Engineer: The target is a heavy-metal-associated domain-containing protein from Aquimarina: MKNVIRIIILLILFSCNHIKKEKRVLIQKKGDAVMVVNIPKAACKKCQRIIEEGLQNESGVQQSILDLHTKRLSVVYTPEETSSEILGTTIEKLAKQIPCK

The starting nanobody, numbered sequentially, is: QLQLVETGGGLVKPGGSLRLSCVVSGFSLTDYHMAWVRQAPGKELEWVSSINADLGLLYYEDSVKGRFTISTDNAKNTLYLQMSSLKPEDTAVYYCARSEHFSYRNLELFDHWGQGTQVTVSS

Here is the predicted structure of the unmutated complex.
């Protein structure tokens, strides 16, 4: 009984632990800006997908990368089309949707 | 009725560490965006770091990234700034501030401020 419970607990702990190193690099064109947000709760690919896909829908966002090892979101944007205030509001709305523990 | 009170400043040598505290009363810090803002001698106010404590989102000015850590103890209604690897250019009065909405570098959005605590980094 105890050994089966310990095995189940260990399997649960390992279910999200193989996160590949982030290979994408930021590409900042002349005139674009970068906003960085630390999201310590962003522990898995579903969190990454929710944040990055949500930001892809925003006007003026050229690129967003949520690095699951550092928990750092970087957003490249065009200041003439959006602002850090608009993007910050959107990021916080998306962060409410994160299922990560 | 609303108060923000900073403590923990002092004199420290370069490379040293300090932890600033801001105890808030009259509101819950989890309902607001909280920030640290500093003013070096003869300089303008400079945003340092912000936190959305409800969502766990942290924001840092580039020059402090990796050296400073913003955090909260929600049960004590207290905001912290852990400063490490301090440099002479970090010498400033440090203020705790709040905003109802997301605020990054636009200091006009902060509606309540503390009195400040002095941090001096000198040999």
């Amino acid at each position: 009984m105890k050994n089966v419970i310990r095995i189940i607990i260990l399997l649960i702990l390992f279910s999200c632990n193989h996160i590949k190193k982030e290979k994408r690099v930021l590409i900042q064109k002349k005139g674009d800006a970068v906003m960085v947000v630390n999201i310590p709760k962003a522990a898995c690919k579903k969190c990454q997908r929710i944040i990055e896909e949500g930001l892809q829908n925003e006007s003026g966002v050229q690129q967003s990368i949520l690095d699951l090892h550092t928990k750092r979101l970087s957003v490249v944007y065009t200041p003439e089309e959006t602002s850090s205030e608009i993007l910050g509001t959107t990021i916080e709305k998306l962060a409410k949707q994160i299922p990560c523990k | 009725q609303l108060q923000l009170v900073e403590t923990g400043g002092g004199l420290v040598k370069p490379g040293g560490s300090l932890r600033l505290s801001c105890v808030v009363s009259g509101f819950s810090l989890t309902d607001y965006h909280m920030a640290w803002v500093r003013q070096a001698p003869g300089k303008e106010l400079e945003w340092v770091s912000s936190i959305n404590a409800d969502l766990g989102l942290l924001y840092y000015e580039d020059s402090v990234k990796g050296r400073f850590t913003i955090s909260t103890d929600n049960a004590k209604n207290t905001l912290y700034l852990q400063m490490s690897s301090l440099k002479p250019e970090d010498t400033a009065v440090y203020y705790c501030a709040r905003s109802e909405h997301f605020s990054y570098r636009n200091l006009e959005l902060f509606d309540h401020w503390g009195q400040g605590t002095q941090v001096t980094v000198s040999s």

Analyst: All structures and binding effects here are computed, not measured.

Engineer: Round 1 is D54->I + Y59->F + F102->W. On the target, D54 grazes K41, Y59 touches M35 and V37 and hydrogen-bonds to E92, and F102 contacts M35, E85, G88 and E92. What happens?

Analyst: Computed binding goes down, so the start remains the parent. No reliable pose emerges to show which edit hurts.

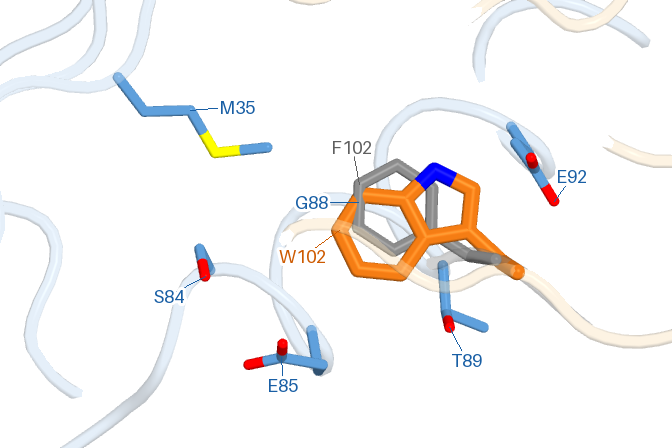
F102->W near target M35, E85 and E92, with the old side chain gray, the new orange and target residues blue. Only one of the repeated predictions is pictured each time, with dashes for its possible hydrogen bonds; the text follows the consensus of the predictions, so the two can differ.

Engineer: Round 2 is G56->H + L57->I + Y59->M. G56 skims target N38, I39 and P40, while L57 rests against target V37, I39, E92 and A95.

Analyst: Predicted binding is stronger, and this becomes the parent. H56 meets target K41, I57 keeps target E92, and M59 keeps target V37. The histidine contact may outweigh those lost, but no edit is isolated.

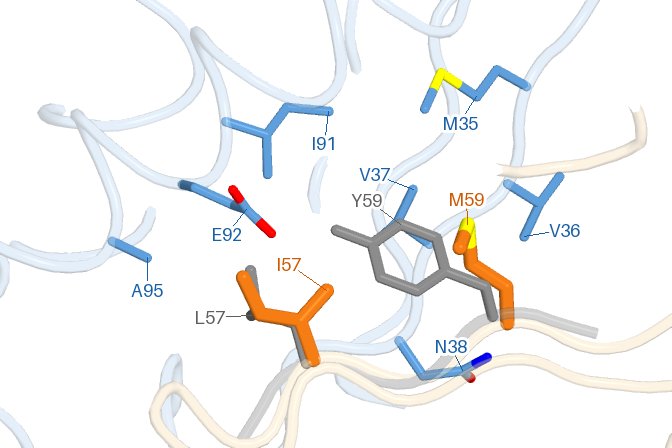
L57->I and Y59->M near target M35, V37 and E92.

Engineer: What about H56->T + L58->M + M59->Y in round 3? L58's backbone hydrogen-bonds to target N38.

Analyst: The calculation strongly disfavors it. Its placement is uncertain, so contacts cannot explain why.

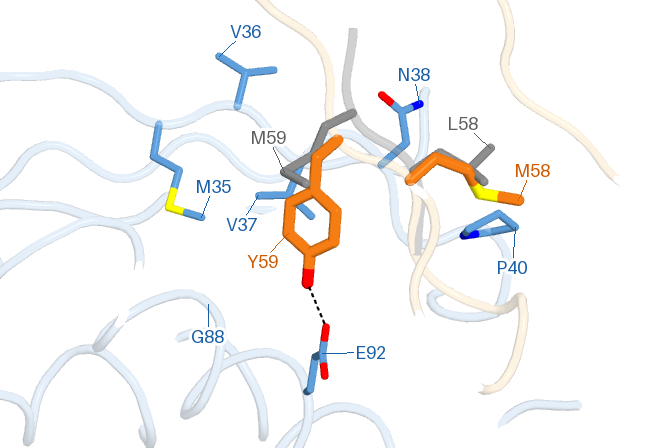
M59->Y and L58->M near target V37 and N38.

Engineer: Round 4, H56->Q + I57->H + M59->R, replaces residues touching target K41, E92 and V37, respectively.

Analyst: Computed binding drops sharply. There is no dependable pose, though polar side chains may suit the hydrophobic surface around target V37 poorly.

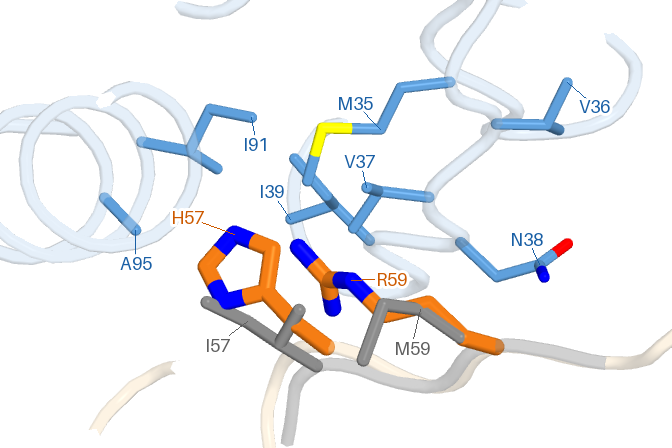
I57->H and M59->R, overlaid on the parent's pose, near target V37 and I39.

Engineer: Round 5 is I57->L alone, where isoleucine touches target E92.

Analyst: This is a better predicted binder and the new parent. L57 keeps that contact and adds target V37 and I39. Leucine branches farther from the backbone, which probably fits this hydrophobic patch better.

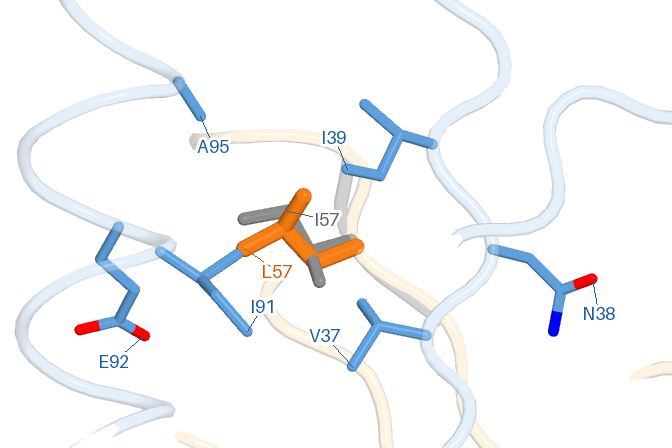
I57->L near target V37, I39 and E92.

Engineer: And round 6, H33->Y + M59->Y? H33, in CDR1, hydrogen-bonds to target E92, and M59 lies against target V37.

Analyst: Predicted binding is much weaker. Without a trustworthy pose, this round cannot assign blame to either tyrosine.

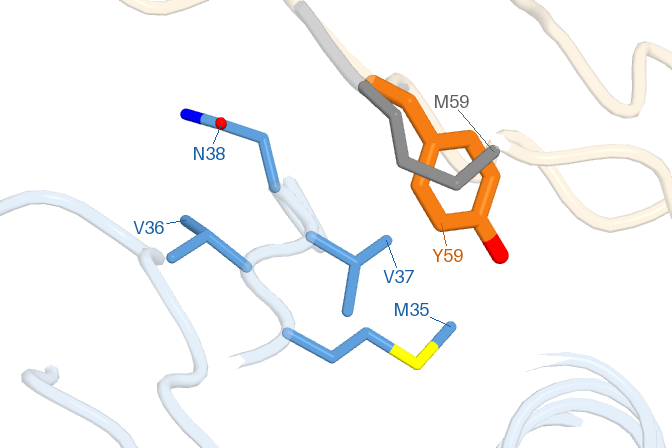
M59->Y near target M35 and V37.

Engineer: Round 7 is H33->Y + E100->R. E100, in CDR3, has no lasting target contact.

Analyst: Computed binding goes up, and both edits carry forward. Y33 hydrogen-bonds to target E92 and also packs against it, while R100 makes no steady contact. Binder L57 gains target I91 and binder F102 gains target V37, but both lose target E92, as does binder N52. Tyrosine's packing or the charge reversal could be responsible.

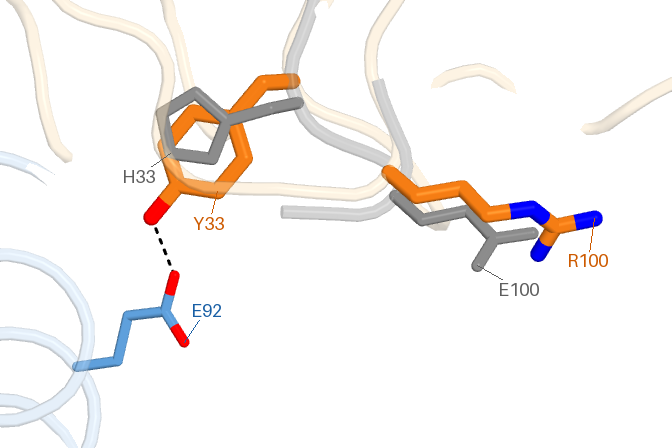
H33->Y and E100->R with target E92.

Engineer: Round 8 is L55->I + H56->G + Y104->P. L55 contacts target E92 and K96, and H56 target K41. Y104 touches target M35 and S84 and hydrogen-bonds to the target's V36 backbone.

Analyst: It is a far poorer predicted binder, with no settled pose. Glycine and proline remove contacting side chains and might also reshape their loops.

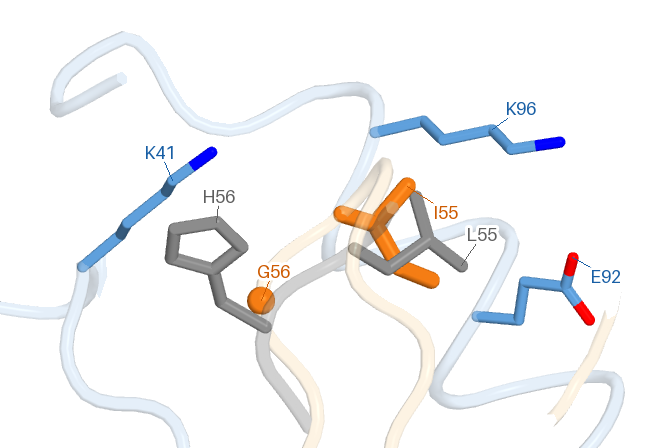
L55->I and H56->G near target K41, E92 and K96.

Engineer: How does M59->Y fare alone in round 9? The methionine still touches target V37.

Analyst: Computed binding falls steeply. Y59 reaches target M35 and V37, but binder L58 loses one hydrogen bond to target N38, and binder Y104 loses its bond to target V36. Binder F102 trades target V37 for E85. The ring seems to unsettle its neighbors in this parent.

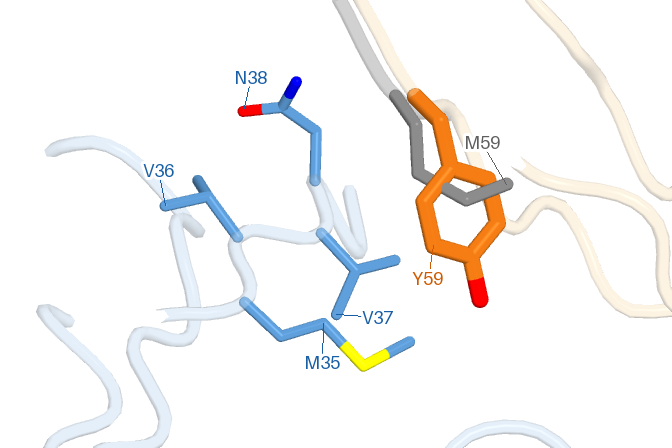
M59->Y beside target M35, V36, V37 and N38.

Engineer: Round 10 is D54->T + L55->M + Y104->M, at positions facing target K41, K96 and M35, respectively.

Analyst: Predicted binding is weaker. M55 preserves leucine's contacts, T54 has no stable partner, and M104 only brushes target V36. Losing tyrosine's packing and hydrogen bond is a plausible cause.

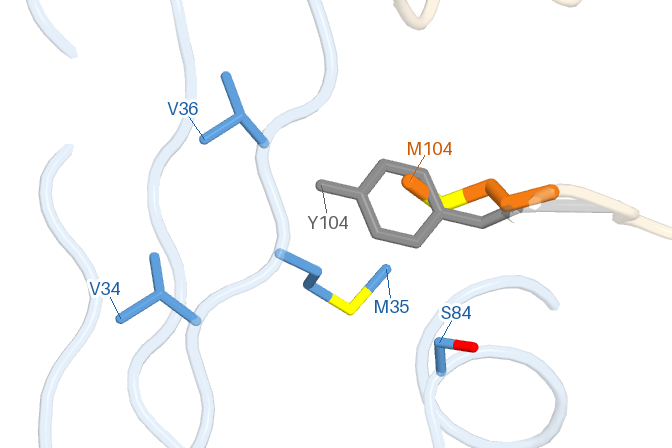
Y104->M near target M35, V36 and S84.

Engineer: Round 11 is Y33->F + Y104->L + N106->Q. Y33 hydrogen-bonds to target E92, and N106 to target E85.

Analyst: This is heavily disfavored by the calculation. F33 and Q106 touch the same glutamates without hydrogen bonds, and L104 has no steady contact. The lost polar interactions may add up.

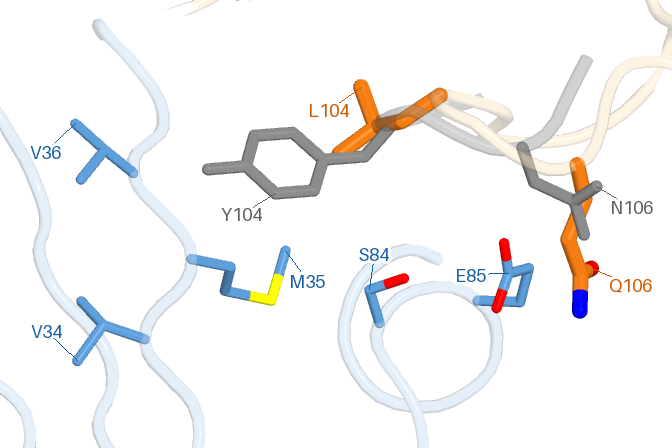
Y104->L and N106->Q near target V36, S84 and E85.

Engineer: Round 12 is just Y104->N, replacing the ring beside target M35, V36 and S84.

Analyst: Computed binding goes far down. N104 hydrogen-bonds to target S84, but tyrosine's contacts disappear, along with one bond from binder L58 to target N38. Here the new bond apparently cannot compensate.

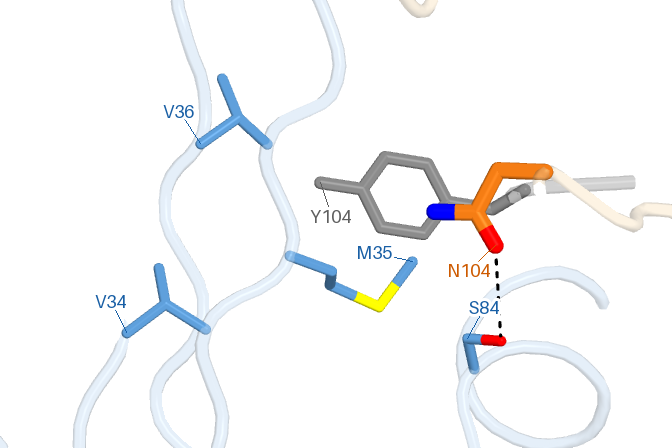
Y104->N near target M35, V36 and S84.

Engineer: Round 13 combines M59->Y + Y104->N + R105->S. R105 has no consistent target contact.

Analyst: The calculation favors it, making it the parent, although the first two edits each fare badly alone. Y59 touches target M35 and V37, N104 hydrogen-bonds to target S84, and S105 grazes target E85. Binder S103 now packs against and hydrogen-bonds to that glutamate, while binder F102 leaves target V37 and G88. Smaller residues may let CDR3 settle differently, but R105->S is not tested alone.

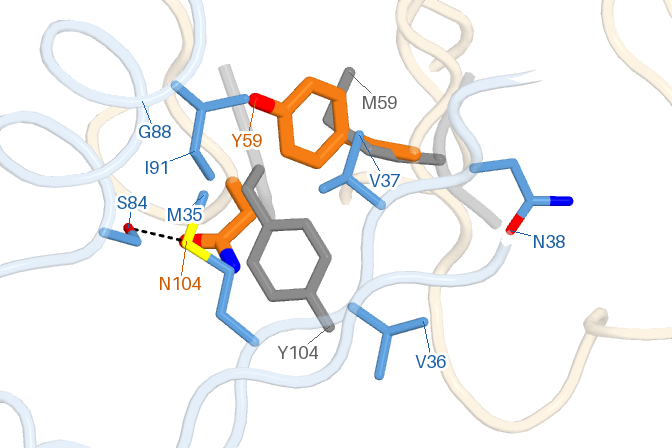
M59->Y and Y104->N near target M35, V37 and S84.

Engineer: Round 14 is L55->N + S103->I + L109->I. L55 touches target E92 and K96, while S103 bonds to target E85, which L109 scarcely reaches.

Analyst: Predicted binding weakens greatly, and the pose is unresolved. Isoleucine lacks serine's hydroxyl and asparagine is less hydrophobic than leucine, so either could matter.

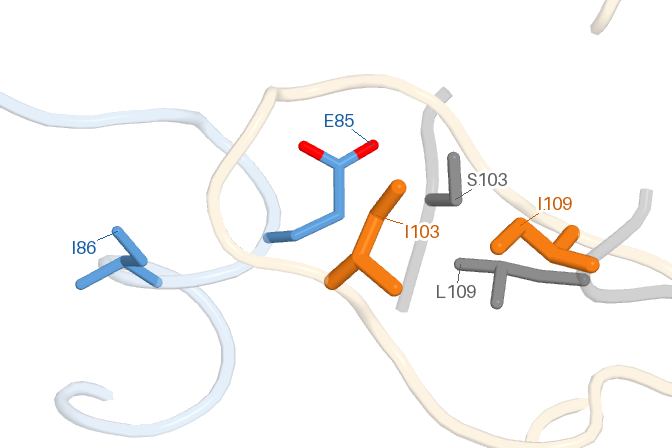
L109->I and S103->I, overlaid on the parent's pose, near target E85 and I86.

Engineer: What of Y59->Q + F102->K + S103->N in round 15? Both rings touch target M35, with Y59 also on target V37 and F102 on target S84.

Analyst: That gives a much poorer predicted binder, which cannot be placed reliably. Polar replacements probably cover the methionine less well.

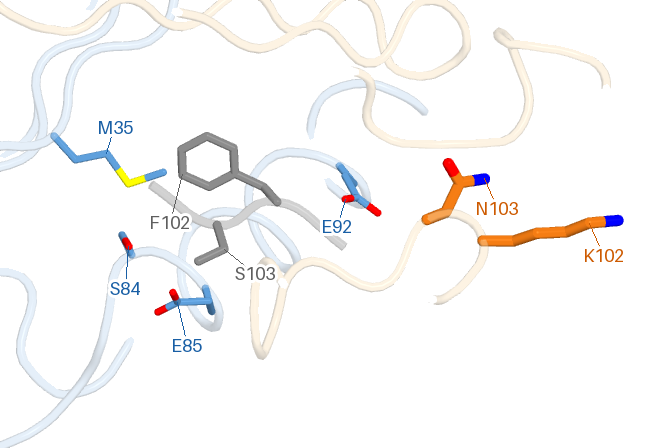
F102->K and S103->N, overlaid on the parent's pose, near target M35, S84 and E85.

Engineer: Round 16 is Y33->H + F102->G, changing partners of target E92 and M35, respectively.

Analyst: Computed binding goes down a long way, with no convincing pose. Glycine may cost packing and loosen CDR3, though the histidine's share is unknown.

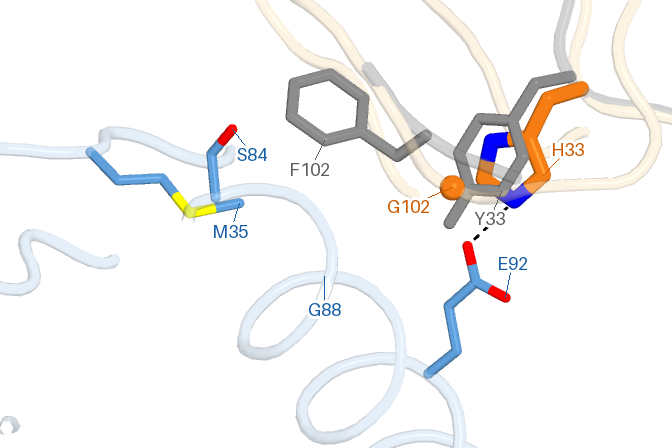
F102->G and Y33->H near target M35, S84 and E92.

Engineer: Which design comes out best?

Analyst: The round 13 design, with a confidently modelled interface and far stronger predicted binding than the start. It carries H33->Y + G56->H + E100->R + Y104->N + R105->S: QLQLVETGGGLVKPGGSLRLSCVVSGFSLTDYYMAWVRQAPGKELEWVSSINADLHLLYYEDSVKGRFTISTDNAKNTLYLQMSSLKPEDTAVYYCARSRHFSNSNLELFDHWGQGTQVTVSS

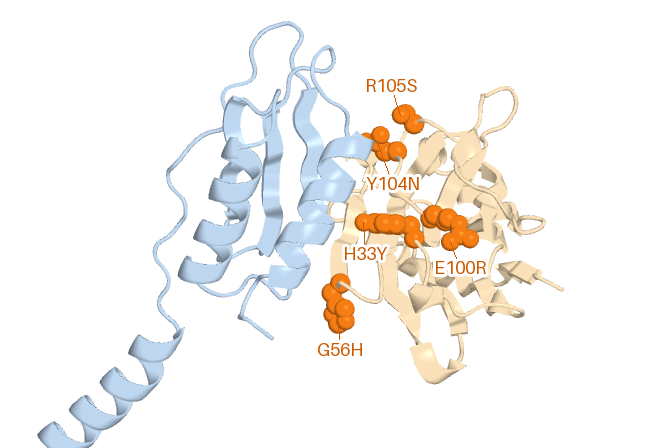
The final complex, with the target pale blue, the binder pale orange and side chains differing from the start as orange spheres.

Engineer: What does this target want from a binder?

Analyst: The predictions favor a largely hydrophobic CDR2 along the target's M35 to N38 strand, with binder L58 pairing backbone to backbone with target N38. The clearest preference is leucine over isoleucine at binder position 57, against target V37 and I39. Binder L55 and H56 cover target K96 and K41, and Y33 offers target E92 both a ring and a hydrogen bond.

In CDR3, the favored design puts aromatic F102 on target M35, and small polar S103 and N104 on target E85 and S84. Binder positions 59 and 104 depend on context: M59 goes with Y104, while Y59 goes with N104 and S105. The predictions disfavor making only one of the swaps at 59 and 104, as well as combinations that put charges on the hydrophobic patch or strip hydrogen bonds from the target's glutamates.